The target was an integrase from Actinomycetes, possibly a single domain of it, with this sequence: MAACKAVRGMTREELLALPVAVDLDTANKALTIGRSTGYALAKRGEYPVTVLKLGNAYRVVTEELHRLLGVTVGGGAGGTGLAA

The starting antibody Fv (heavy chain H: and light chain L:, each numbered sequentially, with target residues left unprefixed) was: VH: QVQLVQSGAEVKKPGSSVKVSCKASGGTFSNYPISWVRQAPGQGLEWMGWINPRFEVANYAQKFQGRVIITADESSNTAYMELNSLKSEDTAVYYCAKISLEIEEGGRPRAILALDIWGQGTMVTVSS VL: DIVLTQTPLSLPVSLGDQASISCRSSQSLVASNGNTYLHWYLQKPGQSPKLLIYKVSRRFSGVPDRFSGSGSGTDFTLKISRVEAEDLGVYFCSQGTQIFNITFGAGTKLELK

Backbone model:
Amino acid sequence: MAACKAVRGMTREELLALPVAVDLDTANKALTIGRSTGYALAKRGEYPVTVLKLGNAYRVVTEELHRLLGVTVGGGAGGTGLAA
Amino acid sequence: QVQLVQSGAEVKKPGSSVKVSCKASGGTFSNYPISWVRQAPGQGLEWMGWINPRFEVANYAQKFQGRVIITADESSNTAYMELNSLKSEDTAVYYCAKISLEIEEGGRPRAILALDIWGQGTMVTVSS
Amino acid sequence: DIVLTQTPLSLPVSLGDQASISCRSSQSLVASNGNTYLHWYLQKPGQSPKLLIYKVSRRFSGVPDRFSGSGSGTDFTLKISRVEAEDLGVYFCSQGTQIFNITFGAGTKLELK
Repeated sequence: MAACKAVRGMTREELLALPVAVDLDTANKALTIGRSTGYALAKRGEYPVTVLKLGNAYRVVTEELHRLLGVTVGGGAGGTGLAA
Repeated sequence: QVQLVQSGAEVKKPGSSVKVSCKASGGTFSNYPISWVRQAPGQGLEWMGWINPRFEVANYAQKFQGRVIITADESSNTAYMELNSLKSEDTAVYYCAKISLEIEEGGRPRAILALDIWGQGTMVTVSS
Repeated sequence: DIVLTQTPLSLPVSLGDQASISCRSSQSLVASNGNTYLHWYLQKPGQSPKLLIYKVSRRFSGVPDRFSGSGSGTDFTLKISRVEAEDLGVYFCSQGTQIFNITFGAGTKLELK
């Protein structure tokens, strides 16, 4: 519909409702990264979160999206990082 | 393209509070986390916390827990940092800065995850 | 917290000299995705910090090629091949590997002899 013209990522509710792992298109929407950009980053190992390649498909763990986007209340010292 | 413009300098007394604003222009505010970083005179940079303006959920450095409140108003493209119970050692320049997830470099996207755009800074002086 | 130790803290130079600044991290800066989010900023007097080098060795837009970054794991270096007057100021390394707990080195002041 009009979604491709609206540069809108997912709402907090949509992000919290995601399954444990999502495909790359879903992760791109969550991060507001264009589809071709997201694929290029994943292919080069530069995607902002960990990308698992399972066969010919890319998968992203939803918890990593939540941490990067700051979706959950991590306002205390208990906020999670992306440290190795 | 994106610019961050901060509110003006402030002089405060000990025990009071200060609220610094950071308005984004020239880009999409809600797609980028905004960090707050301070610098005492003659000293280094100290990260205070960040907020994703779309979700209005803030994360704080442990040192500032309980004294700092970081908020954002997506509709006005403005982030705020409020520091309470001010002391003389809080005298510093306070910066807002945004994090970009990716940039285009030579026609190719690159992940960056760095503070690529900084506000001009807001001097807060705490004196009796 | 990841501690970044910069050396030297002060680096007197003459214009045209090569300058080298070290940043050592208390732990590996390699993130779970395999990338190393070690960045360099320059703060000129009276100005905000500006990004120079991101992810160890990549020059940010508009940064001259006399600036280069290198290193891996815990040891990183910023080099300036020929120092110019506009390069004077304080250089900070920073890590974004812990995006929710960003830390900075103490800074290296590049100044004229």

All structures were predicted, and every binding outcome was computed from their interfaces rather than measured.

In round 1, the CDR-L3 substitution L:F100P was predicted to help binding. The phenylalanine had rested against target R67, whereas the proline made no lasting contact. In the heavy chain, H:P33 reached L69 as H:F55 left it, and H:V57 met R12. Proline restricts the backbone, so the benefit may have come from loop shape or from the removal of bulk. This variant became the current lead.

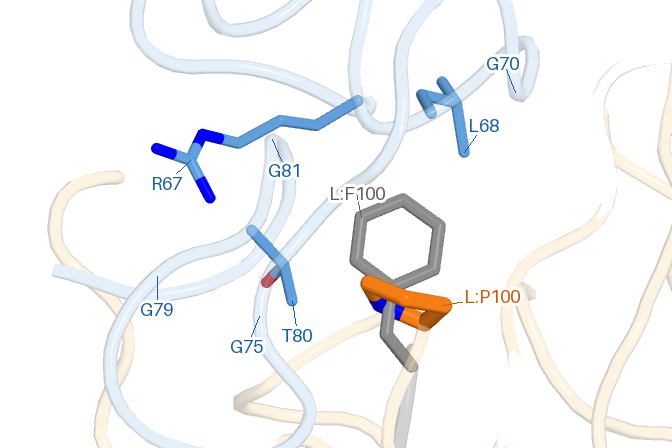
L:F100P near target R67 and L68, with the old side chain in gray, the new one in orange and target residues in blue. In every panel, a dashed line is a polar contact in that particular model; the text follows the consensus of the predictions, so the two can differ.

Once L:N33V was introduced into CDR-L1 in round 2, the modelled interaction remained essentially unaltered. The asparagine had hydrogen-bonded to the backbone of Y47, which a valine side chain cannot do, and no persistent contact replaced that bond. It appeared dispensable on its own, and the substitution was not kept.

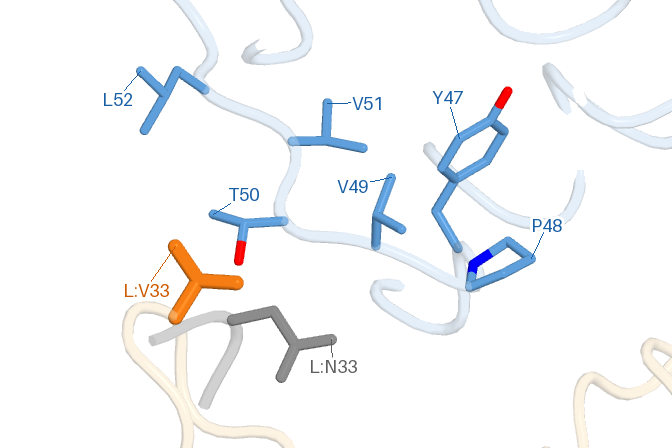
L:N33V beside target Y47, P48, V49 and T50.

According to the model, L:S32Y in round 3 probably did not alter affinity. This CDR-L1 serine had formed a hydrogen bond with T50, while the much larger tyrosine only grazed that residue. The site seemed to accommodate a ring without rewarding it, and the current lead stood.

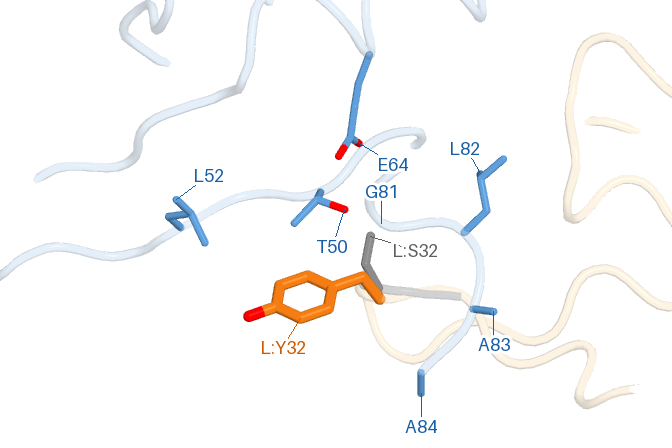
L:S32Y with target T50, L52 and E64.

The effect of H:E102V in round 4 was to raise predicted affinity. The CDR-H3 glutamate had lain against helical T37 and hydrogen-bonded to it; valine instead settled against I33 and L41. A compact nonpolar side chain plausibly suited these aliphatic residues better than a carboxylate, which is costly to withdraw from water. H:Y32 also gained a hydrogen bond to T32 and H:L101 met L68, although H:R54 let go of R8 and G9. The substitution was carried forward in the current lead.

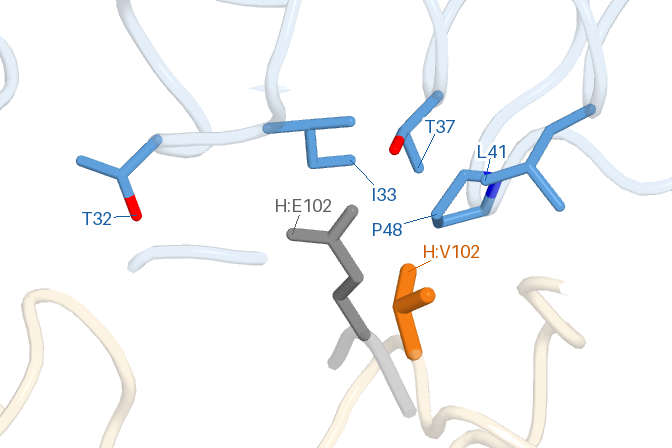
H:E102V among target I33, T37 and L41.

Against the current lead, the round 5 combination of H:P33D, H:L113P and L:Y37N was far weaker in prediction. Previously, H:P33 in CDR-H1 had contacted L69, H:L113 in CDR-H3 had covered P48, and L:Y37 in CDR-L1 had skimmed E46 and Y47. The variant could not be placed reliably on the target. A charge beside a leucine or a proline constraining CDR-H3 could each have been disruptive, but their effects were not separable, and the set was discarded.

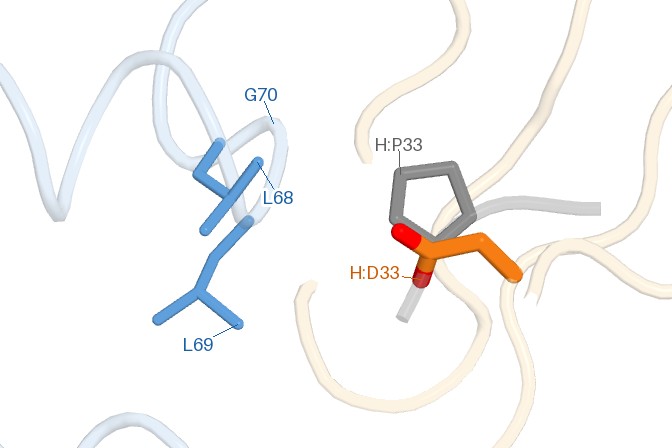
H:P33D near target L68, L69 and G70, with the variant laid onto the earlier design's pose.

In round 6, H:A111K was predicted to hinder binding severely. The CDR-H3 alanine had sat against E46, and with lysine the model found no dependable binding arrangement. Although a positive charge might seem a natural partner for that glutamate, the result suggested too little room for a long side chain. Alanine was retained.

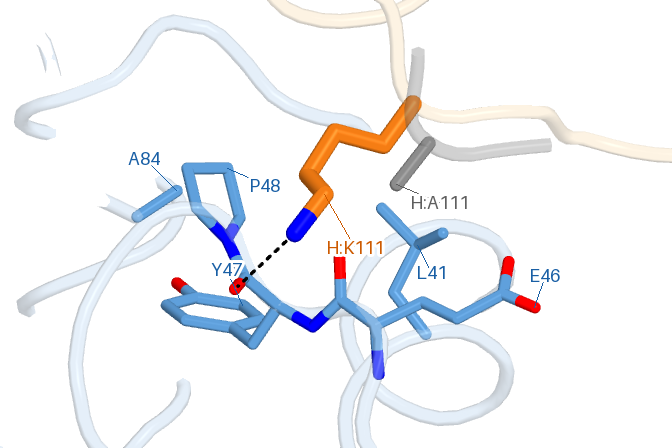
H:A111K near target L41, E46 and P48.

With H:N52G in place in round 7, the modelled interaction weakened. The CDR-H2 asparagine had hydrogen-bonded to the backbone of L69, whereas glycine only brushed L69 and G70. New contacts from H:N31 and H:R54 to R8 did not compensate, and L:P100 lost a contact it had by then made with L68. The amide appeared to be a useful anchor, and the current lead was unchanged.

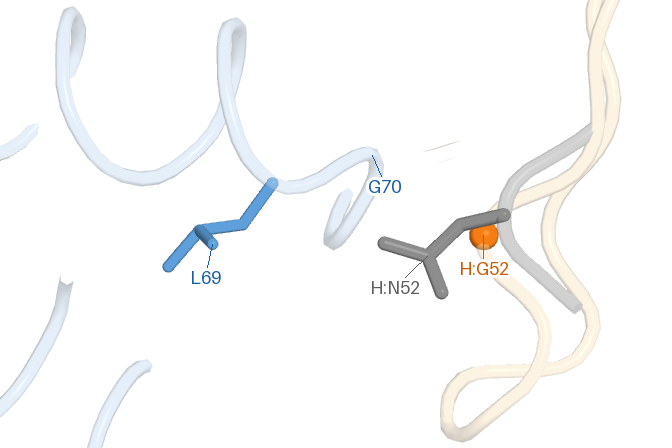
H:N52G beside target L69 and G70.

The model indicated that H:N31G, H:P109F and L:Y37N, combined in round 8, probably lowered affinity. In CDR-H1, glycine gave up the asparagine's contact with T32 and only skirted L69. In CDR-H3, phenylalanine preserved the proline's contact with T37 and its backbone hydrogen bond to R44, but not its contact with L41. The light-chain asparagine lost the tyrosine's faint touch on E46 and Y47. Poorer coverage of T32 and L41 may have contributed, though no single substitution could be blamed, and none was kept.

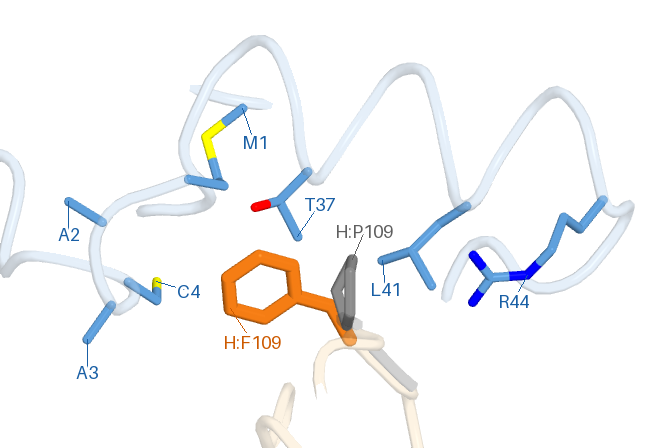
H:P109F with target T37, L41 and R44.

In round 9, H:W50Q left predicted affinity about where it had been. The CDR-H2 tryptophan had lain over G70, which glutamine scarcely reached. H:L113 picked up L68, while L:P100 drew away from R67 and L68. The large ring was apparently not essential, but replacing it offered no advantage, so it stayed.

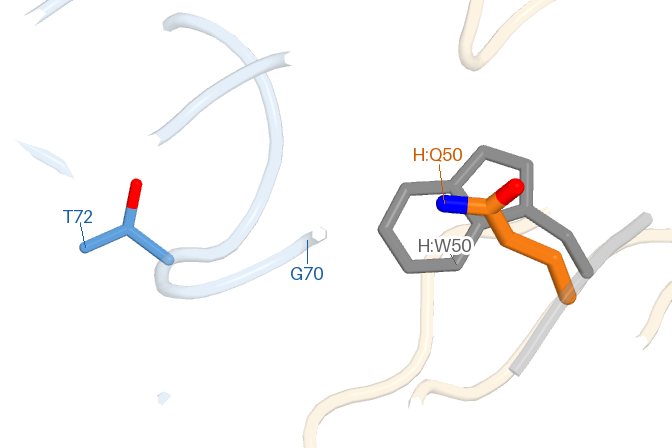
H:W50Q near target G70 and T72.

Compared with the current lead, H:R110W in round 10 was computed to be roughly equivalent. The CDR-H3 arginine had formed a salt bridge with E46 while lying close to the positively charged R44. Tryptophan removed both the attraction and the repulsion and leaned against E46, so these changes may have cancelled. A salt bridge also appeared between framework H:E74 and R8. The substitution was not adopted.

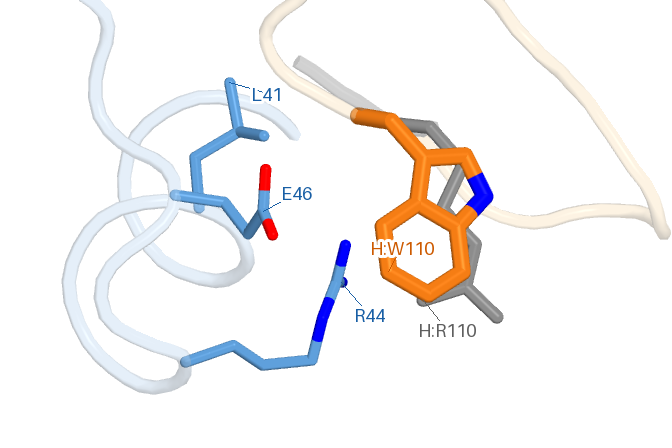
H:R110W with target L41, R44 and E46.

In round 11, L:N101E was predicted to hinder binding. The CDR-L3 asparagine had made only marginal contact with T80, and glutamate held no contact with the target. L69 exchanged H:Y32 and H:P33 for H:W50 and H:F55 as partners, and L:P100 lost R67. These contacts did not clearly explain the decline, although an indirect effect of the added charge was possible. The current lead was retained.

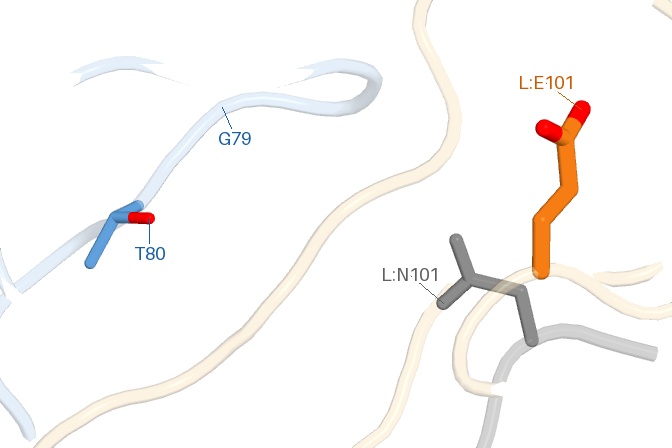
L:N101E near target G79 and T80.

After L:S32P, L:N33D and L:N101D were introduced together in round 12, the modelled interaction weakened greatly. The proline lost the serine's hydrogen bond to T50, L:D33 traded the bond to the Y47 backbone for contact with V49, and L:D101 lay loosely by G75 and G76 instead of T80. L:N35 also lost its bond to G45, and H:V102 separated from L41. Both CDR-L1 positions had tolerated other residues singly, so the cause may have been cumulative bond loss, the proline's constraint or the added negative charge. The set was dropped.

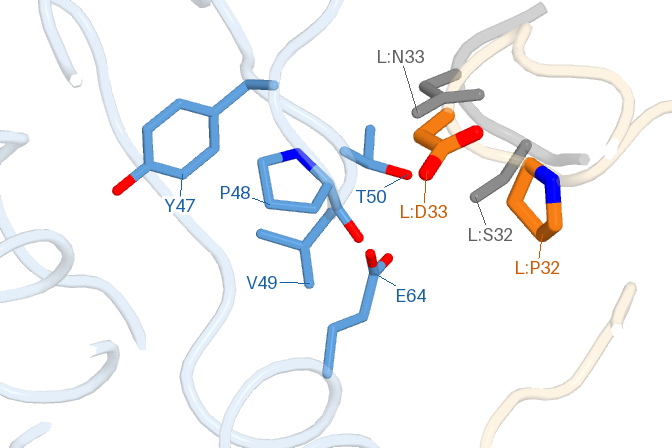
L:S32P and L:N33D along target Y47, P48, V49 and T50.

According to the model, H:N52D in round 13 probably lowered affinity. Aspartate is close to asparagine in shape, yet it lost the hydrogen bond to the L69 backbone and kept only a glancing contact. The binder moved on the target, and H:Y32 lost its interactions with L31, T32 and L69. Neither glycine nor aspartate can donate a side-chain hydrogen bond as asparagine does, which suggested that this position needed a donor. Asparagine was again retained.

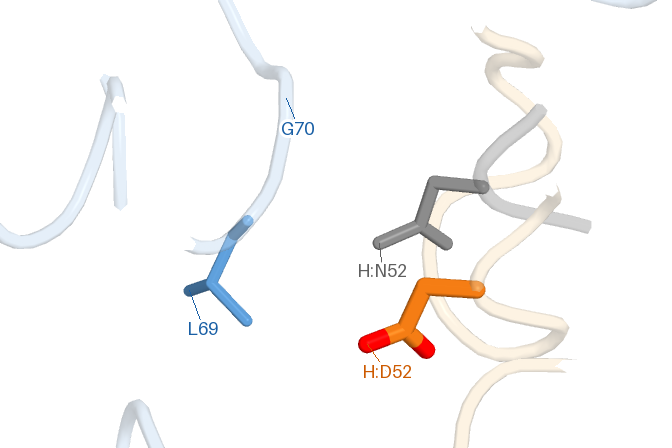
H:N52D beside target L69 and G70.

In round 14, L:N35S had no clear effect on predicted affinity. The CDR-L1 asparagine had hydrogen-bonded to the backbone of G45, and the shorter serine formed no regular contact. That bond seemed to contribute little, perhaps because water could take its place, and the current lead stood.

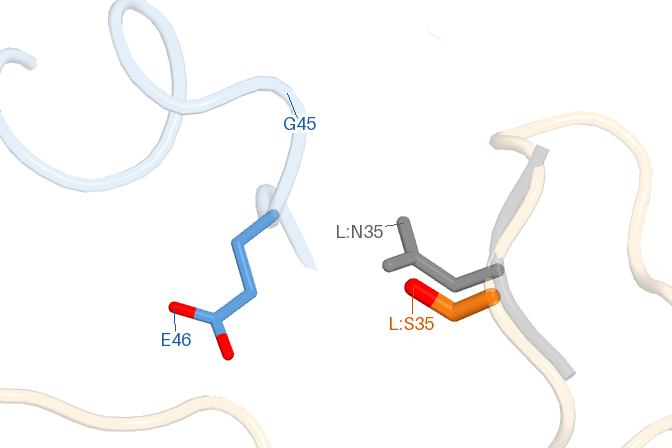
L:N35S near target G45 and E46.

Set against the current lead, L:I99V in round 15 was about equal in the model. Both CDR-L3 residues hydrogen-bonded to R67 through their own backbone, consistent with a bond that survived a small change of side chain. Valine also touched L68, but this brought no evident advantage, and isoleucine was kept.

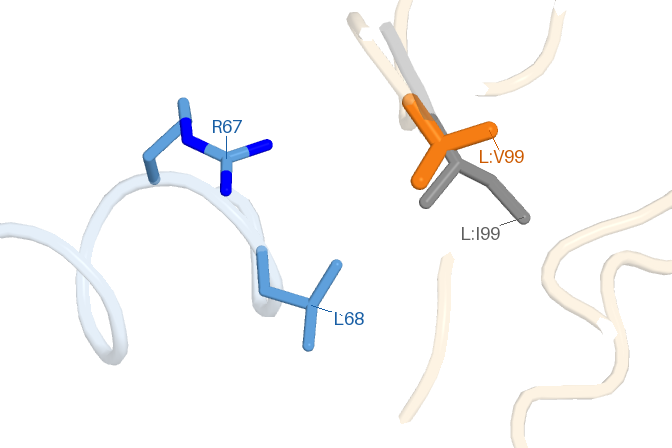
L:I99V with target R67 and L68.

In round 16, L:N35Y was predicted to be neutral for binding. Tyrosine exchanged the hydrogen bond to the G45 backbone for contact with E46, and H:R54 met R8. With both a smaller and a larger residue tolerated, this CDR-L1 position appeared permissive. The substitution was not carried forward.

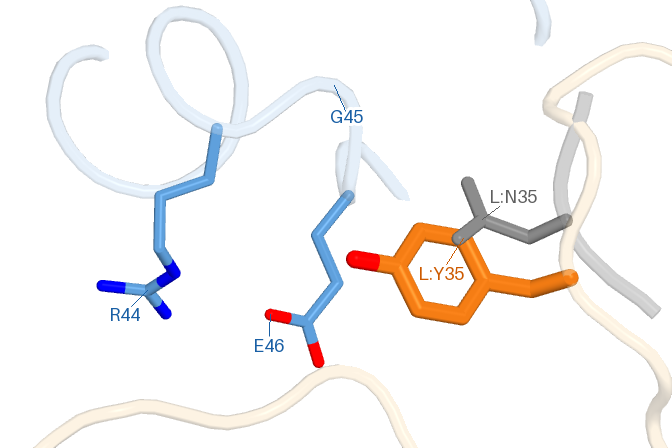
L:N35Y beside target R44, G45 and E46.

Once H:P33I, H:R54Q and H:E56D were introduced in round 17, the modelled interaction strengthened. In CDR-H1, isoleucine gave up the proline's contact with L69 and lightly touched L68. In CDR-H2, the arginine had only hovered along R8 to T11, whereas glutamine hydrogen-bonded to the M10 backbone; aspartate reached A84, where glutamate had had no partner. The binder repositioned, bringing H:F55 onto T11 and L69 and H:A111 onto P48, while H:Y32 released L31, T32 and L69. A neutral amide may have suited the loop bearing R8 better than another positive charge, but the gain could not be assigned to one substitution. All were carried into the current lead.

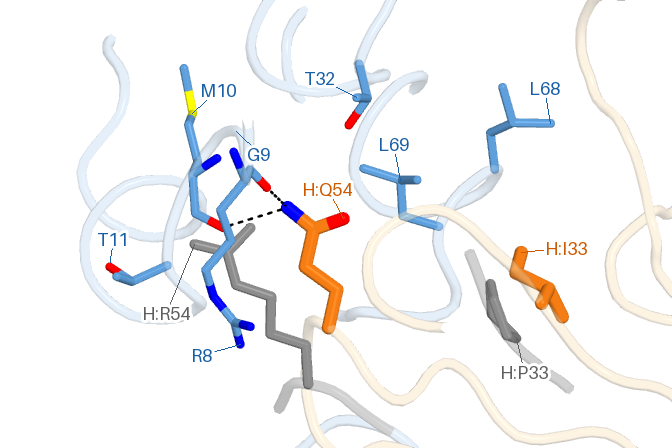
H:R54Q and H:P33I with target R8, M10, T11, L68 and L69.

The model indicated that H:A111P in round 18 probably lowered affinity sharply. Alanine had contacted P48, and proline touched both P48 and E46. However, H:L113 moved from P48 to L68, L:N35 lost its bond to G45, and the salt bridge from L:R58 to E46 disappeared. Together with the lysine result, this suggested a closely fitted site where added bulk or an altered backbone displaced the neighbouring residues. The variant was discarded.

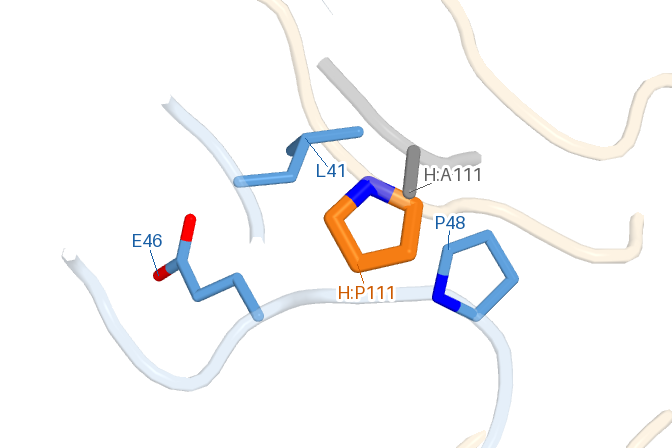
H:A111P with target L41, E46 and P48.

The best design overall was that of round 17, which carried L:F100P, H:E102V, H:P33I, H:R54Q and H:E56D. Its interface was modelled with confidence, and it was predicted to bind far better than the starting Fv. Its sequence was: VH: QVQLVQSGAEVKKPGSSVKVSCKASGGTFSNYIISWVRQAPGQGLEWMGWINPQFDVANYAQKFQGRVIITADESSNTAYMELNSLKSEDTAVYYCAKISLVIEEGGRPRAILALDIWGQGTMVTVSS VL: DIVLTQTPLSLPVSLGDQASISCRSSQSLVASNGNTYLHWYLQKPGQSPKLLIYKVSRRFSGVPDRFSGSGSGTDFTLKISRVEAEDLGVYFCSQGTQIPNITFGAGTKLELK

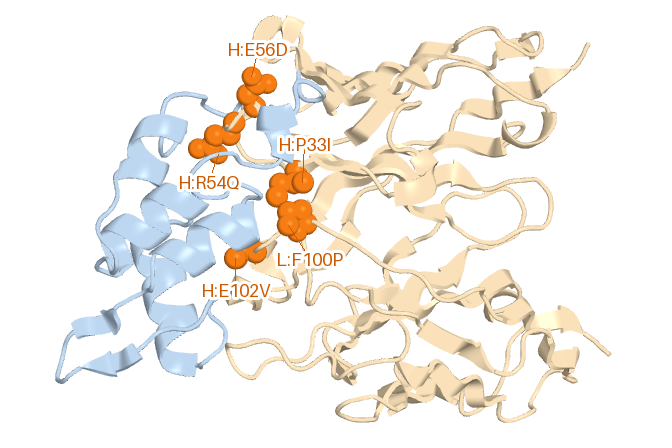
The whole final complex, with the target in pale blue, the binder in pale orange and side chains that differ from the start as orange spheres.

Overall, the predictions favored nonpolar coverage of the target's aliphatic patches, supported by hydrogen bonds to its backbone. The clearest single-substitution preferences were valine over glutamate at H:102, facing I33 and L41; proline over phenylalanine at L:100, beside L68; a small alanine at H:111, against P48; and an asparagine donor at H:52, bonded to L69. The best model also placed H:P109 on T37 and L41, H:L113 on P48, H:L101 on L68, and the ring of H:F55 across T11, R12, L15, L69 and V71. H:Q54 bonded to M10, and H:R110 and L:R58 paired with E46, although none of these was shown to be individually necessary.

The predictions disfavored lysine or proline at H:111, glycine or aspartate at H:52, and glutamate at L:101, along with the combined changes that brought proline and acidic residues into the light-chain loops or into H:113 and H:33. Single substitutions at L:32, L:33, L:35, L:99, H:50 and H:110 made little computed difference, so these positions offered latitude when changed one at a time, but no evident gain.